Interviewer: The target is nitrate reductase from Pandoraea: MHLYQRLPIFVFEIEACENLKYITMAIRFNLDRNGQHLSLADWQRLPYEARETLASCVPGDEDFAARLEEIARTHLGQEVARSVDPAPTAWQDANALPPGLLRQCELADLLPPDVGNWGTLTPFRRYVLAKLSRRDTLNHCFVPAMLEFGLAQTQAEL

The starting minibinder is: MTDEEFEELVELAKGDPKAKKILDRLIREERELIESGEEDDFTPELAWFQNQITRLYKKLKSQ

Modelled complex:
């Protein structure tokens, strides 16, 4: 069984998460929920088993913060850093499209998605789209995520 | 992609002005993403740049 079939990893991020080289979106969700920060450099210093343990935490896992603190102490010899930037919160409103998402749609030449379809997404999937839509230039993962979540269609589907 | 494959890509791009422009843009934009401090640990987009560079290499090798 491939690693990505057992972990909360989306198709659009599979190549990025090969051998858990990069931090998964589920881990970023758990970091943001707990005000914790983990640099890519520190992630890559962790042994694979520690990275797999963190990647196995479901979005919203109540034990994530404590597990990360133990792993950082054991393998990095350091306390977990605190995030200094506010995490996105617009995804929490299931009844309104985040403005950043609308901006990314414009940049990608996509029509805004239906608010009803946005509202049927899980909170985690809404978080992912909000996270991918924070900056003023196109995020190259935005359209793949929109397609995977069913908020955009390719011409082949029409 | 190995260091040797990347060096070969750079040489192949020298003979193809369109490919050179694409490669230079990809390298610059990836560096800017990393150095901005905004979402610099944003894993899927970092991988996207590496995939585009690899695809360019394969395209030029197949010519």
């Amino acid at each position: 069984m491939h690693l990505y079939q057992r972990l909360p990893i989306f198709v659009f991020e599979i190549e990025a998460c090969e051998n858990l080289k990069y931090i998964t979106m589920a881990i970023r969700f758990n970091l943001d929920r707990n005000g914790q920060h983990l640099s890519l450099a520190d992630w890559q210093r962790l042994p694979y088993e520690a990275r797999e343990t963190l990647a196995s935490c479901v979005p919203g896992d109540e034990d994530f913060a404590a597990r990360l603190e133990e792993i950082a102490r054991t393998h990095l010899g350091q306390e977990v850093a605190r995030s200094v930037d506010p995490a996105p919160t617009a995804w929490q409103d299931a009844n309104a499209l985040p403005p950043g998402l609308l901006r990314q749609c414009e940049l990608a030449d996509l029509l805004p998605p239906d608010v009803g379809n946005w509202g049927t997404l899980t909170p985690f999937r809404r978080y992912v789209l909000a996270k991918l839509s924070r900056r003023d230039t196109l995020n190259h993962c935005f359209v793949p995520a929109m397609l995977e979540f069913g908020l955009a269609q390719t011409q082949a589907e029409l | 992609m190995t260091d040797e494959e990347f060096e070969e890509l750079v040489e192949l791009a020298k003979g193809d002005p369109k490919a050179k422009k694409i490669l230079d843009r990809l390298i610059r934009e990836e560096r800017e993403l990393i150095e901005s401090g905004e979402e610099d640990d944003f894993t899927p987009e970092l991988a996207w740049f590496q995939n585009q560079i690899t695809r360019l290499y394969k395209k030029l090798k197949s010519q």

Designer: All structures and binding effects here are model predictions, and experiments might show otherwise.

Interviewer: Binder Glu29, in helix 2, just grazes target His140. Which way does Glu29Val shift affinity?

Designer: Downward, by prediction, so the starting design stays. The variant has no reliable pose, which leaves the cause unclear.

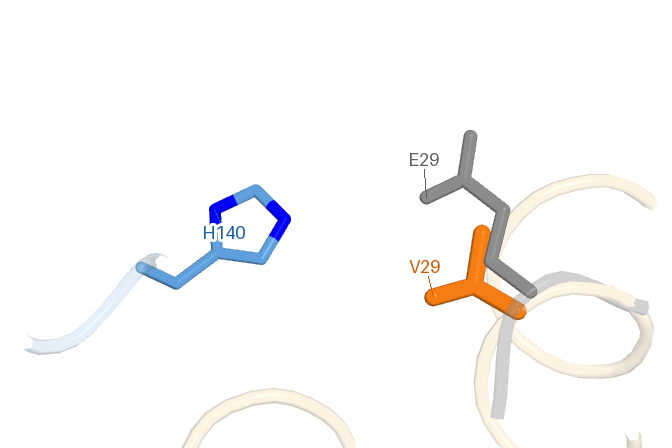
Glu29Val is overlaid on the earlier pose near target His140, with the old side chain gray, the new orange and target residues blue. Here and below, any dashes link polar atoms that lie close in one sampled model; the description keeps to bonds found in a majority of the models.

Interviewer: Binder loop residue Phe42 has no lasting contact, while Pro44 in helix 3 rests against target Met25 and Cys141. Can you tell me how binding shifts with Phe42His and Pro44Leu?

Designer: Predicted binding rises sharply, and both edits carry forward. His42 meets target Arg135, and Leu44 lies against target Glu13 and Met25. Binder Glu29 gains a hydrogen bond to target His140, though binder Thr43 and Leu46 leave target Tyr22. The interface seems to settle differently, but neither edit can take sole credit.

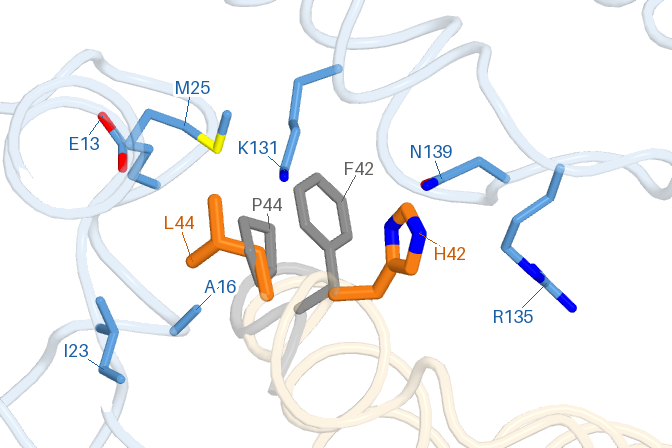
Pro44Leu and Phe42His appear with target Glu13, Met25 and Arg135.

Interviewer: Binder loop residue Asp40 touches target Arg28, His37, Ser39 and Leu40, and Asn51 in helix 3 touches target Glu15. I'm considering ordering Asp40Gln with Asn51Met. Better or worse?

Designer: Worse in the predictions, so neither stays. Met51 adds target Ala16, but Gln40 keeps only its backbone hydrogen bond to target Arg28. The longer side chain may fit this loop poorly.

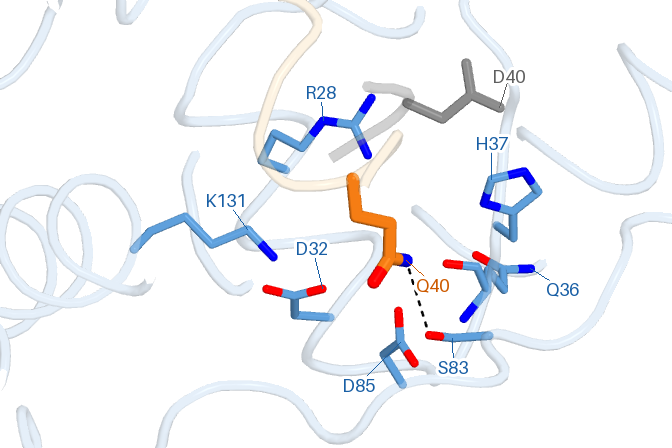
Asp40Gln is shown with target Arg28, Asp32 and His37.

Interviewer: In helix 3, binder Glu45 pairs with target Arg135 and touches Asn139 and His140. Binder Ile53 has no stable contact, and Arg55 pairs with target Glu15. Which way do Glu45Gln, Ile53Met and Arg55Lys move affinity?

Designer: Upward, by prediction, making this the best design so far. Gln45 loses the salt bridge but still holds target Asn139 and the His140 backbone, while binder Glu38 picks up target Arg135. Lys55 keeps the pairing, and Met53 finds no partner. The three contributions can't be separated here.

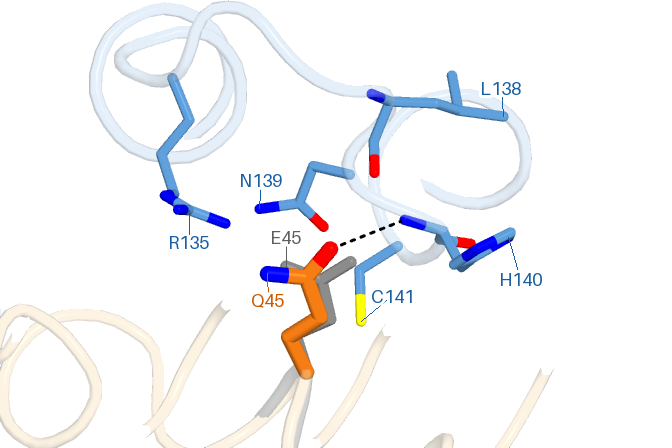
Glu45Gln appears beside target Arg135, Asn139 and His140.

Interviewer: Binder Asp40 hydrogen-bonds to the backbone of target Leu40, and binder Asn51 meets target Glu15. How does binding shift, if at all, with Asp40Ile and Asn51Tyr?

Designer: Modelled binding falls steeply, and no dependable pose emerges. Isoleucine's side chain cannot hydrogen-bond, and tyrosine may be too bulky, so either could be responsible.

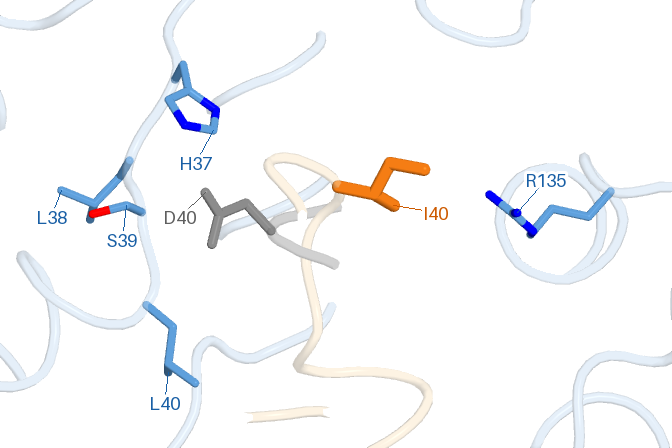
Asp40Ile is drawn with target His37, Ser39 and Leu40.

Interviewer: Binder Leu33, in helix 2, leans on target Arg135. In helix 3, Thr43 contacts target Ile23 and Leu40, and Lys55 pairs with target Glu15. Would Leu33Trp, Thr43Val and Lys55Asp bind better or worse?

Designer: Far worse, as computed, with the pose uncertain. Plausible costs are tryptophan's bulk, the loss of threonine's hydroxyl and an acid facing target Glu15.

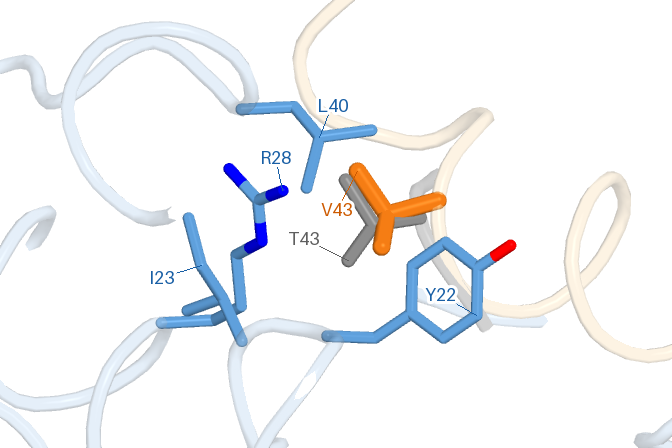
Thr43Val is shown with target Tyr22, Ile23 and Leu40.

Interviewer: Binder Arg25, in helix 2, brushes target His140. Binder loop residue Asp41 pairs with target Arg28, Lys131 and Arg134, and binder Gln45 contacts target Asn139 and His140. Predict the direction for Arg25Leu, Asp41His and Gln45Arg.

Designer: Strongly downward in expected affinity. There is no trustworthy pose, but removing an acid and adding arginine probably suits this basic patch poorly.

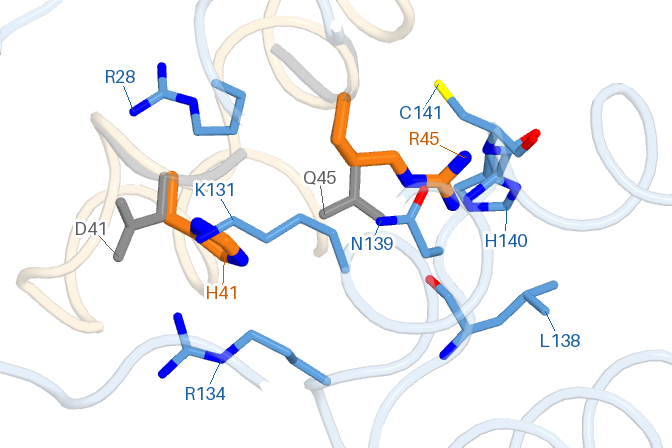
Asp41His and Gln45Arg are overlaid on the earlier pose with target Arg28, Lys131, Arg134 and Asn139.

Interviewer: Binder Gln45 sits against target Asn139 and hydrogen-bonds to the His140 backbone. How does Gln45Val alone shift binding?

Designer: Predicted binding drops greatly. Val45 only skims target Asn139 and Cys141. It likely lacks the reach and polar tip that glutamine and glutamate share.

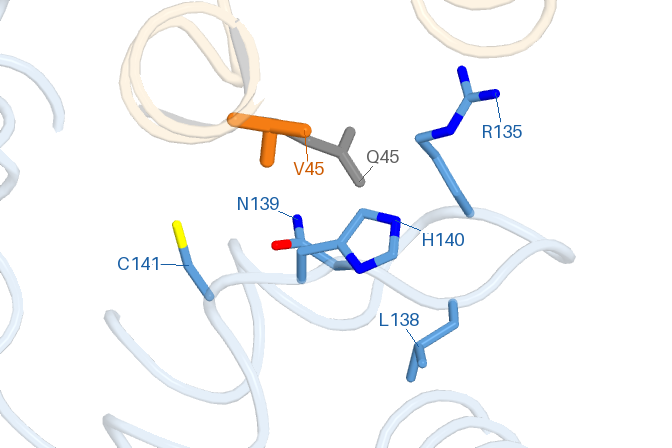
Gln45Val appears with target Asn139, His140 and Cys141.

Interviewer: Binder Asn51 touches target Glu15. If I order Asn51Ile, should I expect better or worse binding?

Designer: Better, by prediction, and the edit is kept. Ile51 covers both target Glu15 and Ala16. The added nonpolar contact seems to outweigh a salt bridge and two hydrogen bonds lost elsewhere.

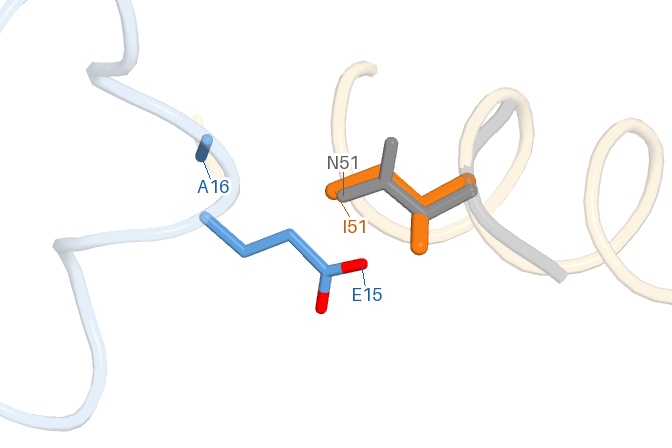
Asn51Ile is shown beside target Glu15 and Ala16.

Interviewer: In the binder's loop, Asp40 contacts target Arg28, His37, Ser39 and Leu40, while His42 meets target Arg135. Which way do Asp40Asn and His42Arg move affinity?

Designer: Far downward, as modelled. Asn40 hydrogen-bonds to target Arg28, His37 and Ser83 but leaves Ser39 and Leu40. Binder Arg42 has no stable partner. Both edits make the loop more positive, which may be unfavorable near the target's arginines.

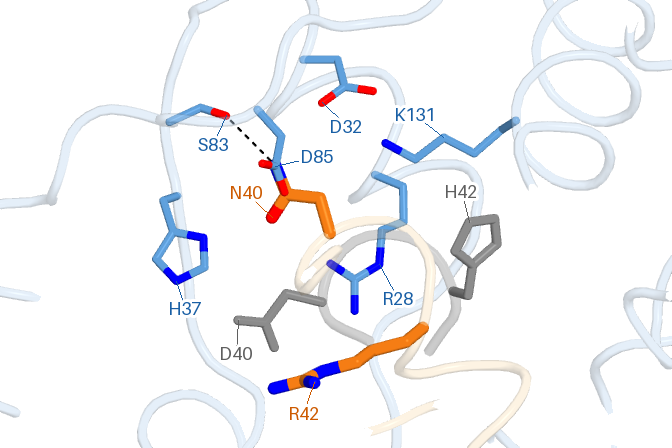
Asp40Asn and His42Arg appear with target Arg28, His37 and Ser83, with the old binder overlaid on the new pose.

Interviewer: Binder Leu33 rests on target Arg135. Can you tell me how binding shifts with Leu33Val?

Designer: Computed binding falls sharply. Val33 hardly reaches that arginine, and binder Glu32 loses its salt bridge to it. Leucine's length probably helps hold the arginine in place.

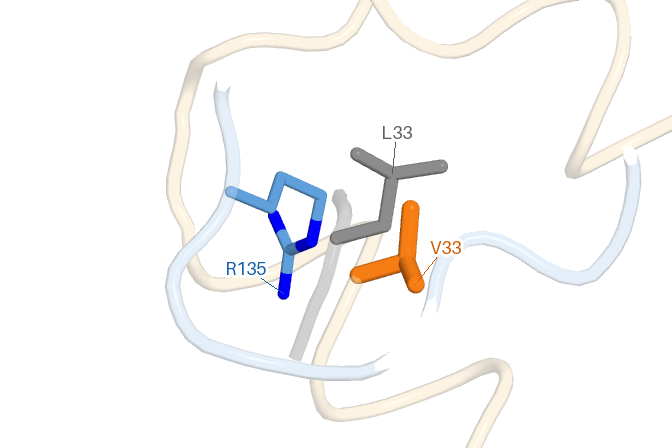
Leu33Val is drawn with target Arg135.

Interviewer: Binder His42 touches target Arg135, and binder Ile51 covers target Glu15 and Ala16. Is His42Glu with Ile51Asn better or worse than the best design so far?

Designer: Worse in predicted binding. Glu42 keeps the contact, adding a salt bridge to target Arg134 and a hydrogen bond to target Asn139, but Asn51 loses target Ala16. Undoing the earlier gain at 51 may be enough to explain it.

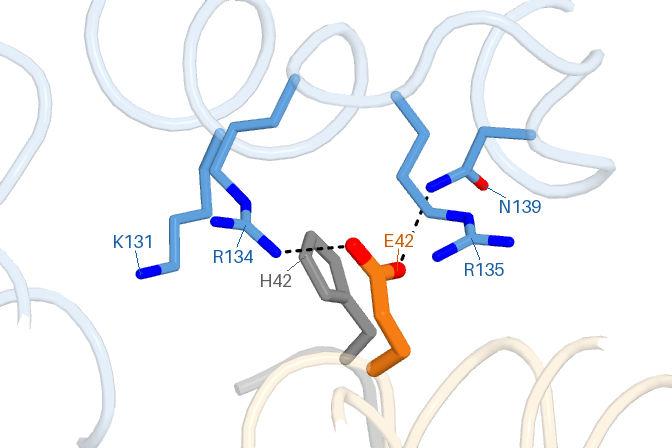
His42Glu appears with target Arg134, Arg135 and Asn139.

Interviewer: Along binder helix 3, Leu44 touches target Glu13 and Met25, Ala47 touches target Ala16 and Tyr22, and Ile51 touches target Glu15 and Ala16. Predict the direction for Leu44Asn, Ala47Phe and Ile51Met.

Designer: Downward, with a large expected loss. Asn44 meets only target Cys141, Phe47 adds target Glu15, and Met51 scarcely reaches that glutamate. The ring may crowd the helix while asparagine gives up nonpolar packing.

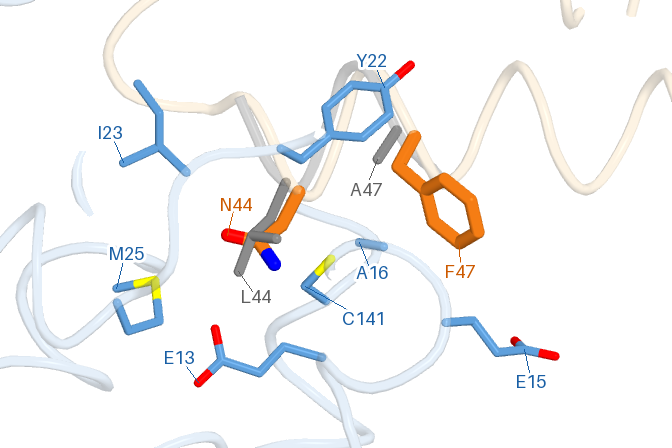
Leu44Asn and Ala47Phe are shown with target Glu13, Ala16, Tyr22, Met25 and Cys141.

Interviewer: Binder Glu29 hydrogen-bonds to target His140, and Gln50 in helix 3 grazes target Tyr22. How does binding shift with Glu29Asn and Gln50Leu?

Designer: It is predicted to drop steeply, with no clear pose. Asparagine may be too short for that hydrogen bond, though Leu50 could also contribute.

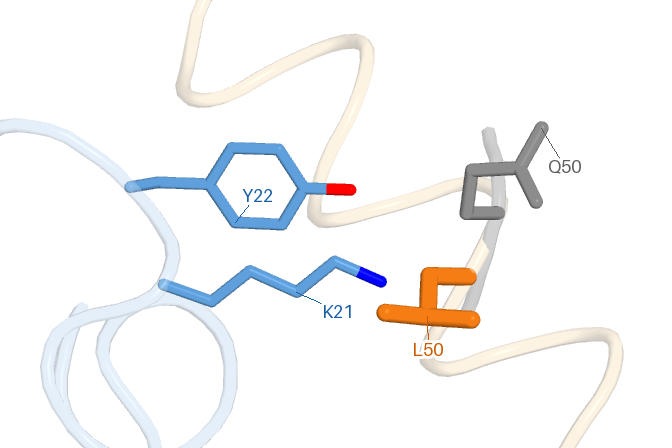
Gln50Leu appears near target Lys21 and Tyr22.

Interviewer: Binder His42 meets target Arg135, binder Gln45 now hydrogen-bonds to target Asn139, and binder Ile51 covers target Glu15 and Ala16. I'm weighing His42Asn, Gln45Glu and Ile51Arg. Better or worse?

Designer: Worse, as modelled. Asn42 hydrogen-bonds to target Asn139, Glu45 pairs with target Arg135, and Arg51 with target Glu15. But binder Glu32 and Lys55 lose those two charged partners, so the new salt bridges may merely replace old ones.

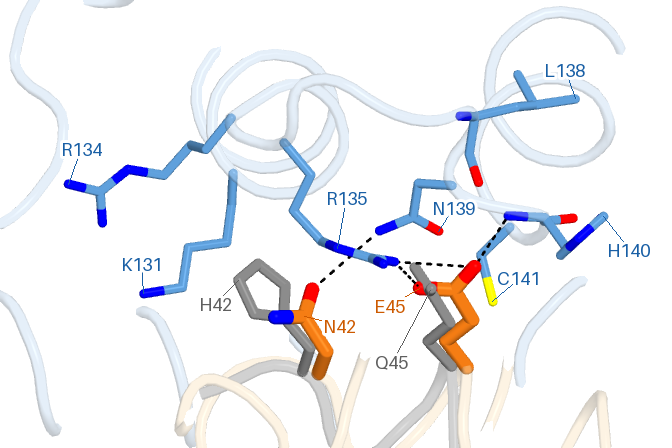
Gln45Glu and His42Asn are drawn with target Arg135, Asn139 and His140.

Interviewer: Binder Lys55 forms a salt bridge with target Glu15. Which way does Lys55Arg shift affinity?

Designer: Neither way; predicted affinity is about the same, so lysine stays. Arginine makes the same bridge, suggesting that either positive side chain serves.

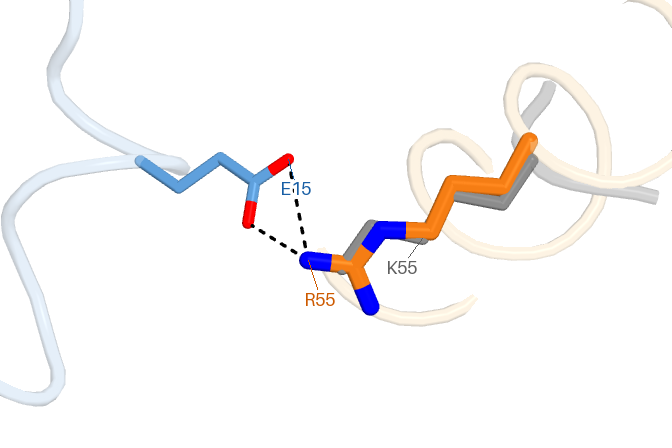
Lys55Arg is shown with target Glu15.

Interviewer: Binder Ile51 lies against target Glu15 and Ala16. How does binding shift with Ile51Arg alone?

Designer: Downward, by prediction. Arg51 pairs with target Glu15 but leaves Ala16, and binder Lys55 loses its bridge. The design apparently gives up nonpolar contact for a pairing it already has.

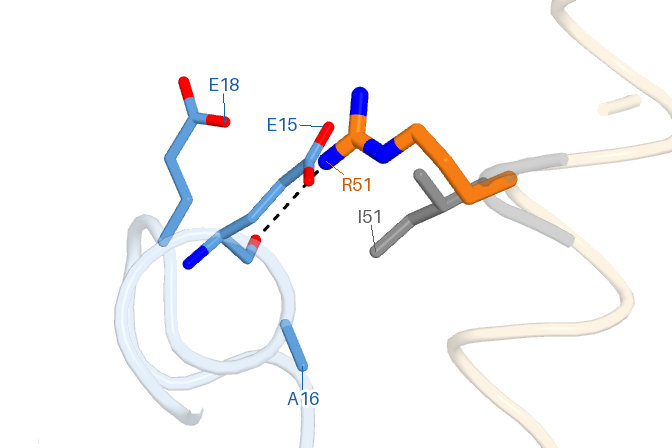
Ile51Arg appears with target Glu15, Ala16 and Glu18.

Interviewer: Binder Glu29 hydrogen-bonds to target His140, and binder Ala47 nestles against target Ala16 and Tyr22. Would Glu29Thr with Ala47Phe bind better or worse?

Designer: Much worse in the predictions, with no reliable pose. Threonine may fall short of the histidine, and phenylalanine may overfill alanine's space, but their effects aren't separated.

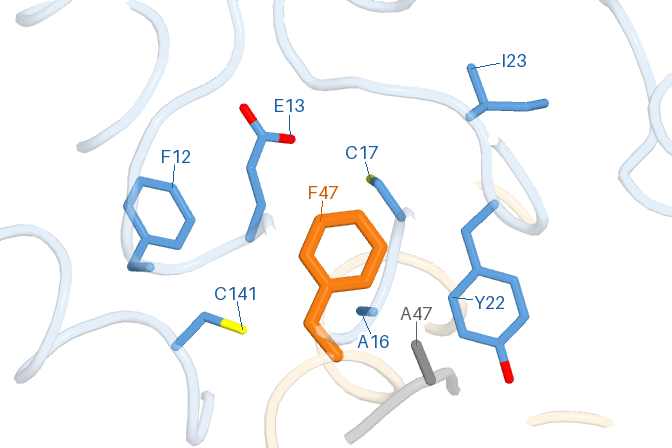
Ala47Phe is shown with target Glu13, Ala16 and Tyr22.

Interviewer: Which design is best overall?

Designer: The one carrying Phe42His, Pro44Leu, Glu45Gln, Asn51Ile, Ile53Met and Arg55Lys. It has a confidently modelled interface and is predicted to bind far better than the start: MTDEEFEELVELAKGDPKAKKILDRLIREERELIESGEEDDHTLQLAWFQIQMTKLYKKLKSQ

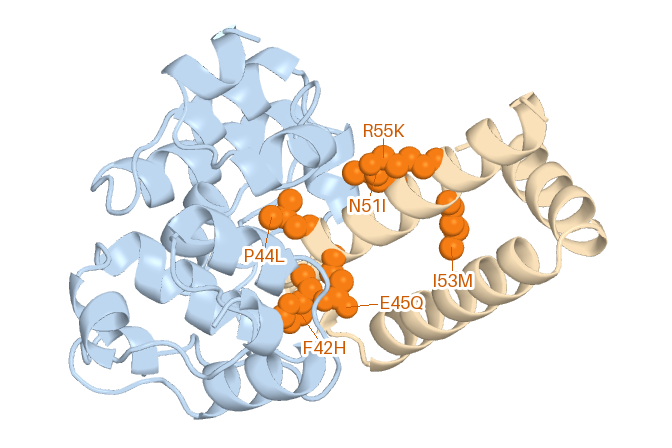
The whole final complex shows the target in pale blue, the binder in pale orange and the changed side chains as orange spheres.

Interviewer: What does this target want from a binder?

Designer: Along binder helix 3, the predictions favor nonpolar side chains of fitting size: Leu44 against target Glu13 and Met25, small Ala47 against target Ala16 and Tyr22, and Ile51 over target Glu15 and Ala16. The binder's aromatic Trp48 and Phe49 meet target His140. Binder position 45 suits a long polar side chain near target Asn139, and 55 takes lysine or arginine for target Glu15.

They also favor an acidic binder loop, with Asp40 beside target His37, Ser39 and Leu40, and Asp41 paired with target Arg28. Binder Glu32, Leu33, Glu38 and His42 surround target Arg135, while binder Glu29 reaches target His140.

Single edits argue against valine at binder positions 29, 33 and 45, and against asparagine or arginine at 51. Combined edits suggest, less firmly, avoiding bulk at 47, the loss of the loop's acids, and new charges that compete for a partner the binder already holds.